Mutating a minibinder against ribosomal protein L6

The target is the archaeal 50S ribosomal protein L6.

Target sequence: MVIMYTIDIPEGIKVEESGNTLKITGKLGSNERQFNESLMNVKLEKNQIVIEKTNFKKLDKKASIAIKTFMSEIRNDIKGVNEYYETKMEAVFAHFPMTLEISGKKLIIKNMLGERTARESRIIGDSKVEIKDKTLKIYGTKLDDVMQTAANFRTTTKVKNKDERVFQDGIYFSIE

Starting binder: MNPLVEAMARYFEGFPPYDPDDAIRQFEEKFGIEFSPREARYFKRKLREYYRRHGLRFRHHHHQ

A model of the two together, with the target as the first chain:
């Protein structure tokens, strides 16, 4: 079976393969992405990444899904090393003003619902976080890390055992 | 434009969701996000608007 999938390597992007990992380097930094070598063969050509199934009948559908996912991820990794992914979030509170601090790879969230113990949420990978008043800007070269960081902030400040329509304190994605 | 809407569209490049509900479900599952109802409604509306503006198409539902 001769089914090949290709991804063009843009000008200014360097791609290196080591084991089951591609390293993609651009002007803002680099991203690494692992692939399942049991399901696909990946090789680098002059100006493109070439992906083929390893083609066992039992695994054909699984390999197709894995290749499609991997291609999407690699395209995002290529874009991110030249232009940061970004998302904005806002701290929302009624009676207990949150204080937000960055400490290493953690967001420290003080006074959530008046709690005396600060909550901590982890910043993933190379993601950066800027805080201005109640607004947080999360950005980085890797979409996965930016989104997982945002998800951590949302989950860490989720109000539990209360009606969220009444108790809306938390860190939310910015909406217009 | 909300930067998250653009990031969502880029995440689905080459493998578009079937509709905005599917987009939200996939995004929540992939990244462990639990959007509030208000966030979900906003991002679904904006993603549909983004697709229209950029000539992008959702895939057809697989239903039978």
């Amino acid at each position: 079976m001769v089914i090949m999938y290709t991804i063009d390597i843009p000008e200014g992007i360097k791609v290196e393969e080591s084991g089951n990992t591609l390293k993609i380097t651009g002007k803002l930094g680099s991203n690494e992405r692992q692939f399942n070598e049991s399901l696909m063969n990946v090789k680098l050509e002059k100006n493109q990444i070439v992906i083929e199934k390893t083609n066992f009948k039992k695994l054909d559908k699984k390999a197709s899904i894995a290749i499609k996912t991997f291609m999407s991820e690699i395209r995002n990794d290529i874009k991110g090393v030249n232009e940061y992914y970004e998302t904005k979030m806002e701290a929302v509170f009624a009676h207990f003003p949150m204080t937000l601090e960055i400490s290493g790879k953690k967001l420290i969230i003080k006074n959530m619902l008046g709690e005396r113990t600060a909550r901590e949420s982890r910043i993933i990978g190379d993601s950066k976080v800027e805080i201005k008043d109640k607004t947080l800007k999360i950005y980085g070269t890797k979409l996965d890390d930016v989104m997982q960081t945002a998800a951590n902030f949302r989950t860490t400040t989720k109000v539990k055992n209360k009606d969220e329509r009444v108790f809306q304190d938390g860190i939310y994605f910015s909406i217009e | 434009m909300n930067p998250l809407v653009e990031a969502m569209a880029r995440y689905f490049e080459g493998f578009p969701p079937y509709d905005p509900d599917d987009a939200i479900r996939q995004f929540e599952e992939k990244f462990g996000i639990e959007f509030s109802p208000r966030e979900a409604r906003y991002f679904k509306r904006k993603l549909r608007e983004y697709y229209r503006r950029h000539g992008l198409r959702f895939r057809h539902h697989h239903h039978q």

All structures and effects on binding described here come from computational prediction, not from experiments.

The first step mutates Ala7 to Ile in the binder's first helix, and the result is predicted to bind more tightly. Alanine only grazes the target's Tyr85 and Leu143, whereas isoleucine rests against both and reaches Met147, probably filling a hydrophobic gap. Ile7 joins the parent sequence, the best design so far, on which each new step builds.

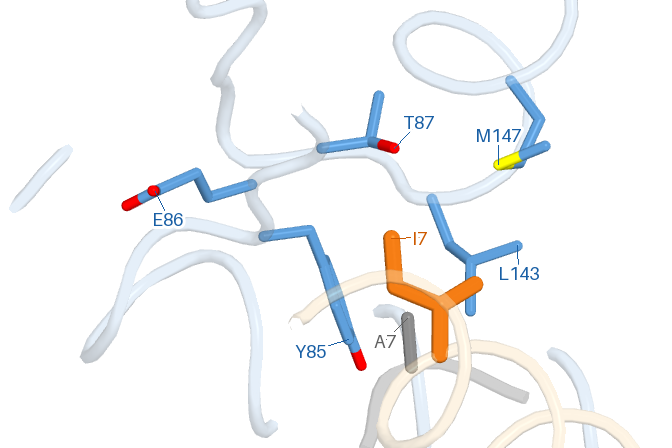
Ala7 to Ile, with the old side chain in gray, the new one in orange, and target residues including Tyr85, Leu143 and Met147 in blue. Only one of the repeated predictions is pictured each time, with dashes for its possible hydrogen bonds; the text follows the consensus of the predictions, so the two can differ.

Next, Phe27 to Met in the second helix and Glu39 to Phe in the third are together computed to be strongly unfavorable. In the parent, Phe27 touches the target's Met147, while Glu39 forms a salt bridge with target Arg154 and a hydrogen bond to the backbone of target Phe173. The mutant cannot be placed reliably, so its contacts are unknown.

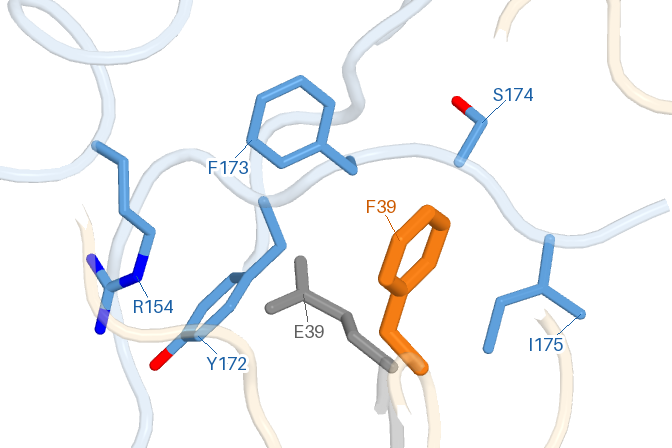
Glu39 to Phe, with target residues Arg154, Tyr172 and Phe173.

Glu39 to Met, on its own, is predicted to bind much more weakly. Methionine still touches the target's Phe173, but its side chain can make neither the salt bridge nor the backbone hydrogen bond. This suggests that the site needs glutamate's polar tip.

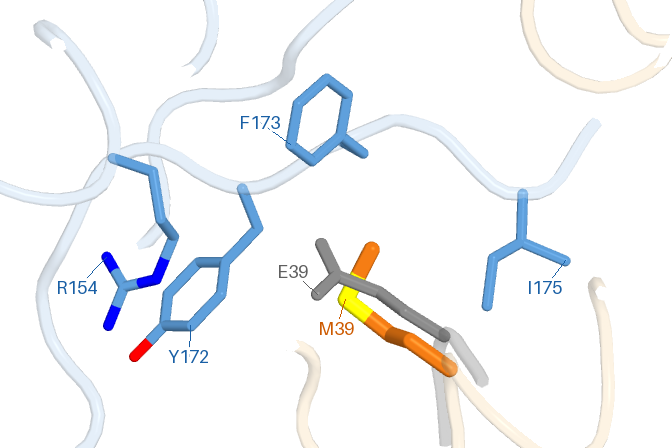
Glu39 to Met, with target residues Arg154, Tyr172, Phe173 and Ile175.

Ile33 to Trp, in the loop after the second helix, is computed to be unfavorable. Isoleucine lies against the target's Ala151 and Phe173, and tryptophan extends that reach to Met147 and Arg154. However, binder Ile7 loses contact with target Tyr85, so the bulky ring may disturb the fit elsewhere.

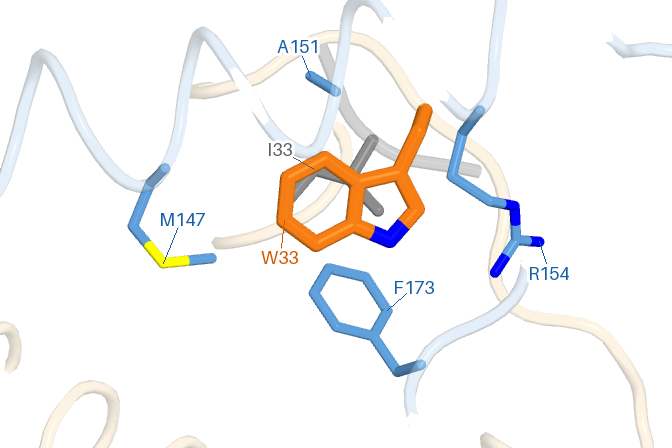
Ile33 to Trp, with target residues Met147, Ala151, Arg154 and Phe173.

Mutating Phe43 to Ala in the third helix leaves predicted binding about the same, and the parent keeps Phe43. The ring's contacts with the target's Phe173 and Ile175 disappear. Either they contribute little, or gains such as a salt bridge from binder Lys30 to target Asp144 compensate.

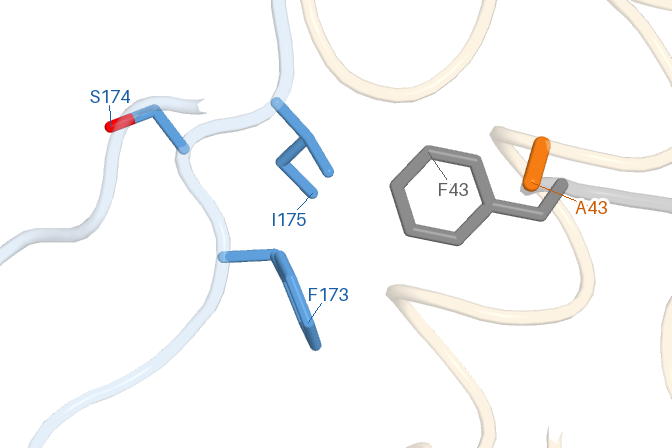
Phe43 to Ala, with target residues Phe173, Ser174 and Ile175.

With Glu13 to Ala in the first helix and Ser36 to Thr in the loop before the third, the binder is predicted to bind more tightly. Position 13 gives up a faint contact with target Ser72, and threonine sits against target Tyr172 as serine did. The contacts offer no clear explanation, and neither mutation can be credited alone. Binder Glu39 loses its salt bridge to target Arg154 here, hinting that its backbone hydrogen bond matters more. Both mutations enter the parent sequence.

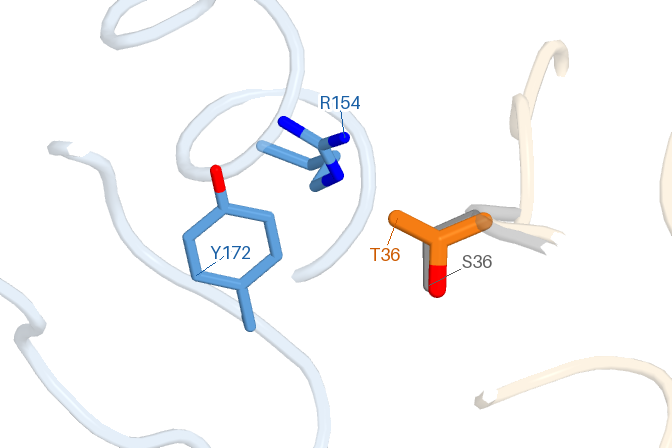
Ser36 to Thr, with target residues Arg154 and Tyr172.

The next step pairs Phe31 to Val in the second helix with Glu34 to Gln in the following loop, and is computed to be unfavorable. Valine stays on the target's Met147 but trades Asp144 for Ala151. Glutamine replaces a salt bridge to target Lys158 with a backbone hydrogen bond to target Arg154. The missing ring, the missing charge or both could be responsible.

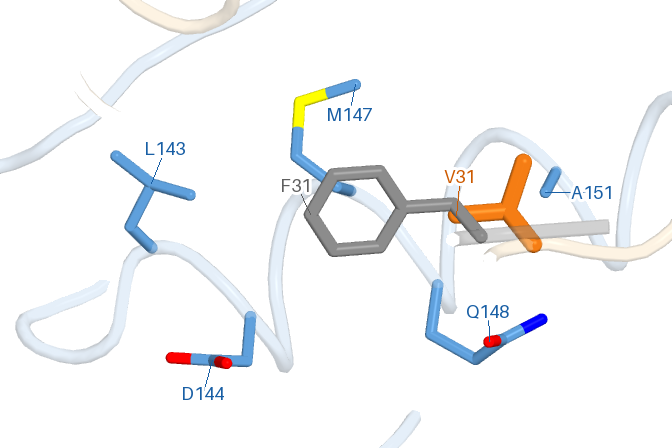
Phe31 to Val, with target residues Asp144, Met147, Gln148 and Ala151.

Phe15 to Asn, in the loop after the first helix, is computed to be roughly neutral and is not kept. Phenylalanine has no stable target contact in this parent, and asparagine only brushes the target's Lys68, so little changes at the interface.

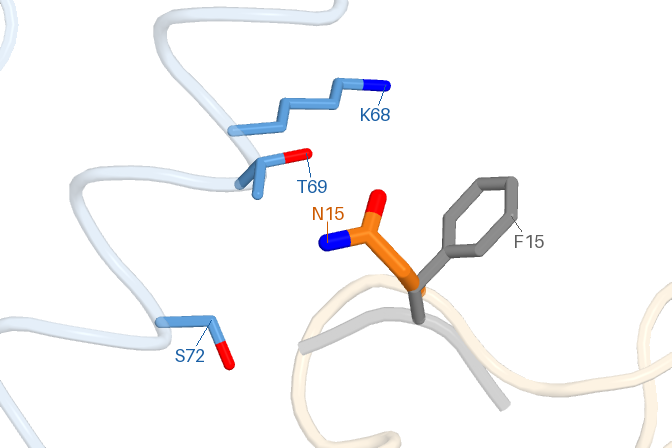
Phe15 to Asn, with target residues Lys68, Thr69 and Ser72.

After Phe31 to His, the binder is predicted to bind much more weakly. Histidine keeps the contact with the target's Met147, leaves Asp144, reaches Ala151 and adds a hydrogen bond to Gln148. These contacts do not explain so large a drop, though together with the valine result it suggests a preference for a large nonpolar side chain.

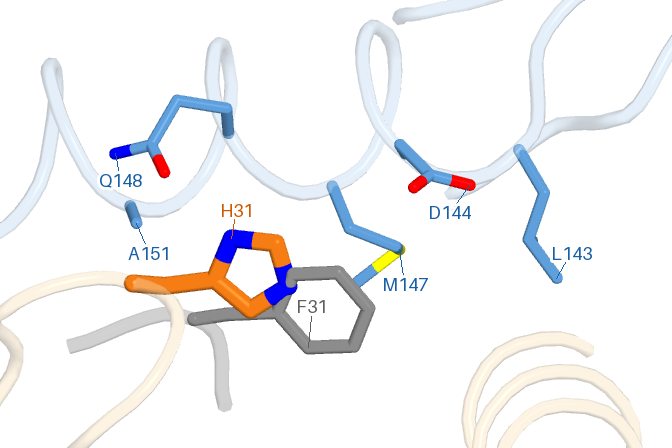
Phe31 to His, with target residues Asp144, Met147, Gln148 and Ala151.

Combining Ile7 to Ala with Arg10 to Lys, both in the first helix, is computed to be unfavorable. Alanine undoes the hydrophobic packing gained in the first step, which probably accounts for part of the loss. Arginine lies along the target's Asn76, Lys79 and Tyr85, while lysine makes only glancing contacts in that area.

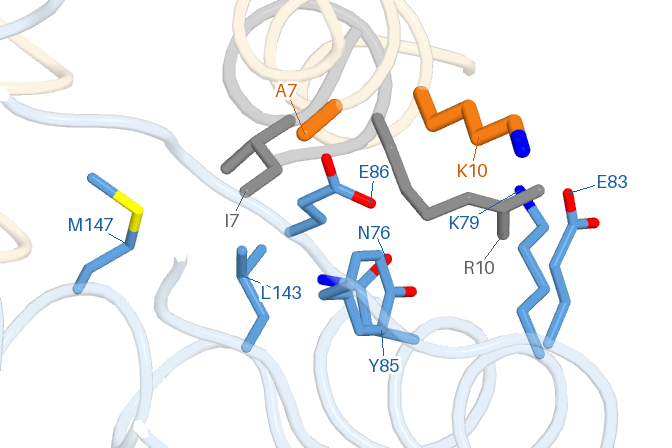
Arg10 to Lys and Ile7 to Ala, with target residues Asn76, Lys79, Tyr85, Leu143 and Met147.

A binder carrying Arg10 to Glu and Glu39 to Ile is predicted to bind far more weakly. Glu10 gains a salt bridge to target Lys79. Ile39 touches the target's Tyr172 and Ile175 but lacks the hydrogen bond to the Phe173 backbone. The earlier methionine result makes position 39 the likelier cause, although this step cannot separate the two.

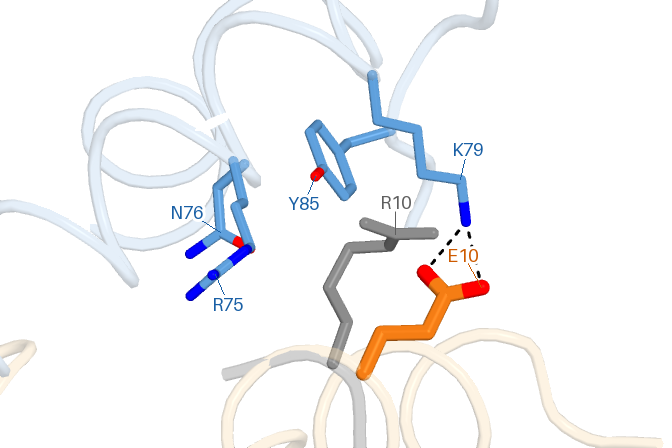
Arg10 to Glu, with target residues Arg75, Asn76, Lys79 and Tyr85.

Arg10 to Asp is computed to be favorable. Where arginine simply rested against the target, Asp10 forms a salt bridge with the target's Lys79, a hydrogen bond with Tyr85 and a backbone hydrogen bond with Asn76. Swapping a positive charge for a negative one beside a lysine is a plausible source of the gain. Asp10 becomes part of the parent sequence.

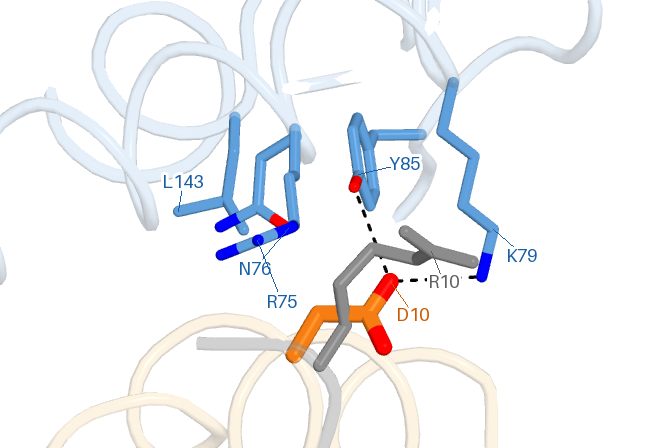
Arg10 to Asp, with target residues Asn76, Lys79 and Tyr85.

Leu4 to Glu in the first helix, together with Phe35 to Glu in the loop before the third, gives a design predicted to bind much more weakly. Both original side chains lean on the target's Phe173, and the leucine also meets target Met147. Glu4 instead hydrogen bonds to target Thr87, and Glu35 finds no lasting partner. Charged groups appear to be poor substitutes on this hydrophobic surface.

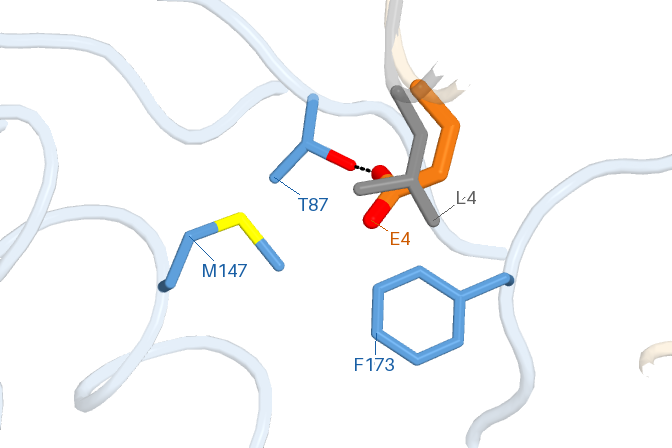
Leu4 to Glu, with target residues Thr87, Met147 and Phe173.

Gly14 to Asn, just after the first helix, makes little difference to predicted binding and is not adopted. Asparagine settles against the target's Ser72, which glycine hardly reaches, but the added contact seems to be worth little.

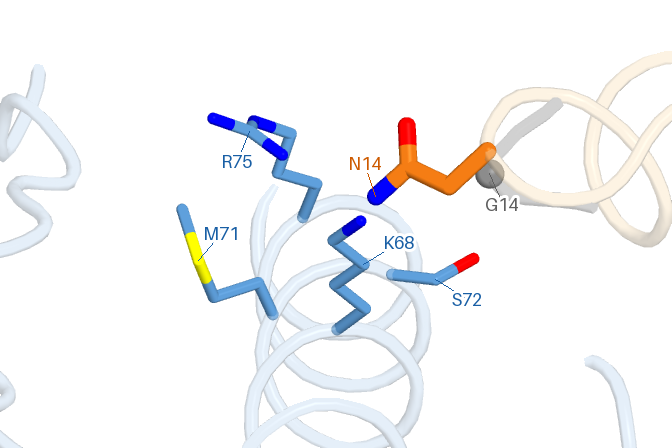
Gly14 to Asn, with target residues Lys68, Met71, Ser72 and Arg75.

In the second helix, Lys30 to His is computed to be strongly unfavorable. Both side chains only skim the target near Asp144, yet the binder shifts position and its Asp10 loses the hydrogen bonds to the target's Asn76 and Tyr85. The local contacts do not explain this. Lysine pairs with target Glu73 or Asp144 in several other variants, so its charge may help orient the binder.

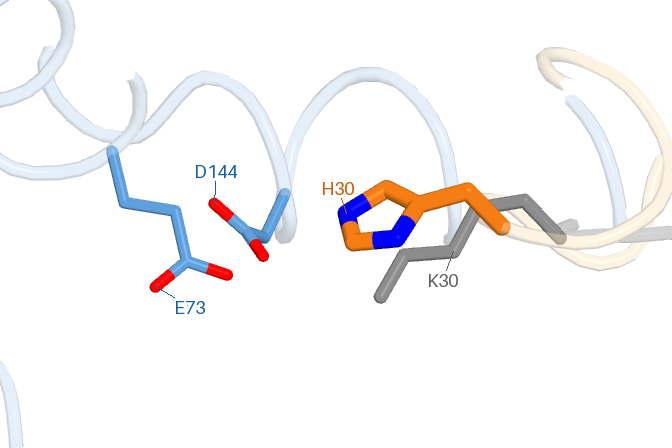
Lys30 to His, with target residues Glu73 and Asp144.

With Glu39 to Trp, the design is predicted to bind far more weakly. Tryptophan loses the hydrogen bond to the backbone of target Phe173 and makes no stable contact of its own. The binder also moves, and its Ile7 parts from target Tyr85, consistent with Glu39 acting as an anchor.

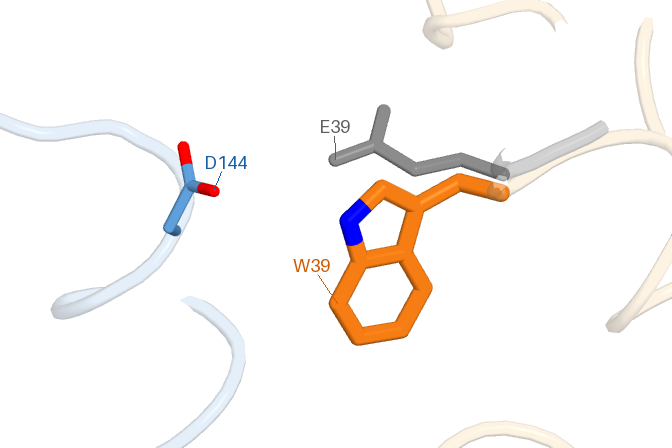
Glu39 to Trp, with the old binder laid onto the new pose and target residue Asp144 drawn.

Phe43 to Leu is computed to be about neutral, so the parent sequence stands. Like alanine, leucine gives up the contacts with the target's Phe173 and Ile175, again suggesting that they are dispensable.

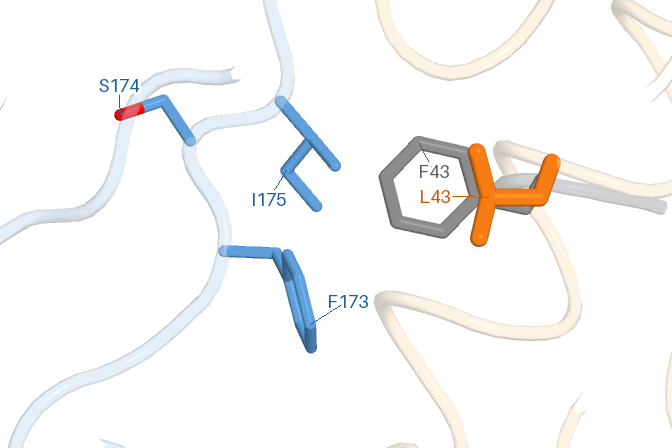
Phe43 to Leu, with target residues Phe173, Ser174 and Ile175.

The best design overall carries Ala7 to Ile, Arg10 to Asp, Glu13 to Ala and Ser36 to Thr. It is predicted to bind much more tightly than the starting binder, and its interface is modelled with confidence.

Best design: MNPLVEIMADYFAGFPPYDPDDAIRQFEEKFGIEFTPREARYFKRKLREYYRRHGLRFRHHHHQ

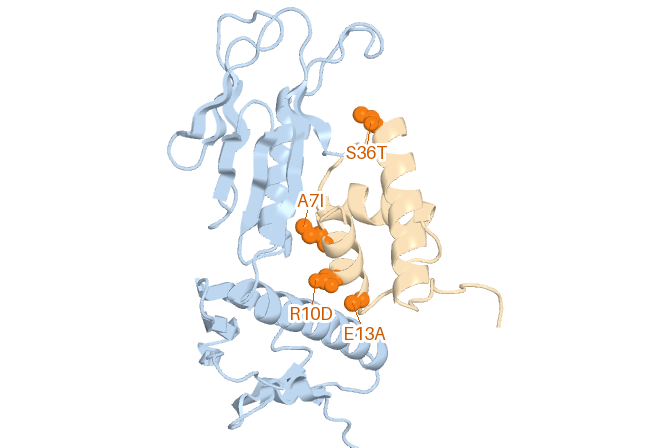
The whole final complex, with the target in pale blue, the binder in pale orange and the mutated side chains as orange spheres.

The predictions favor a binder that covers the target's Leu143, Met147, Ala151 and Phe173 with nonpolar side chains. On the binder, that means isoleucine over alanine at position 7, phenylalanine at 31 and isoleucine over tryptophan at 33, along with Leu4 and Phe35, which were tested only as a pair. They also favor two acidic anchors: Asp10 facing the target's Lys79 and Tyr85, and Glu39 reaching the backbone of target Phe173. Binder Lys30 is worth keeping, Ala13 and Thr36 are favorable together, and positions 14, 15 and 43 tolerate the substitutions tried.

The changes to avoid, according to the predictions, are hydrophobic replacements for binder Glu39, acidic residues at positions 4 and 35 together, and histidine at 30 or 31. Extra contacts alone are a poor guide, since Trp33 and His31 both touch more of the target in designs predicted to bind more weakly.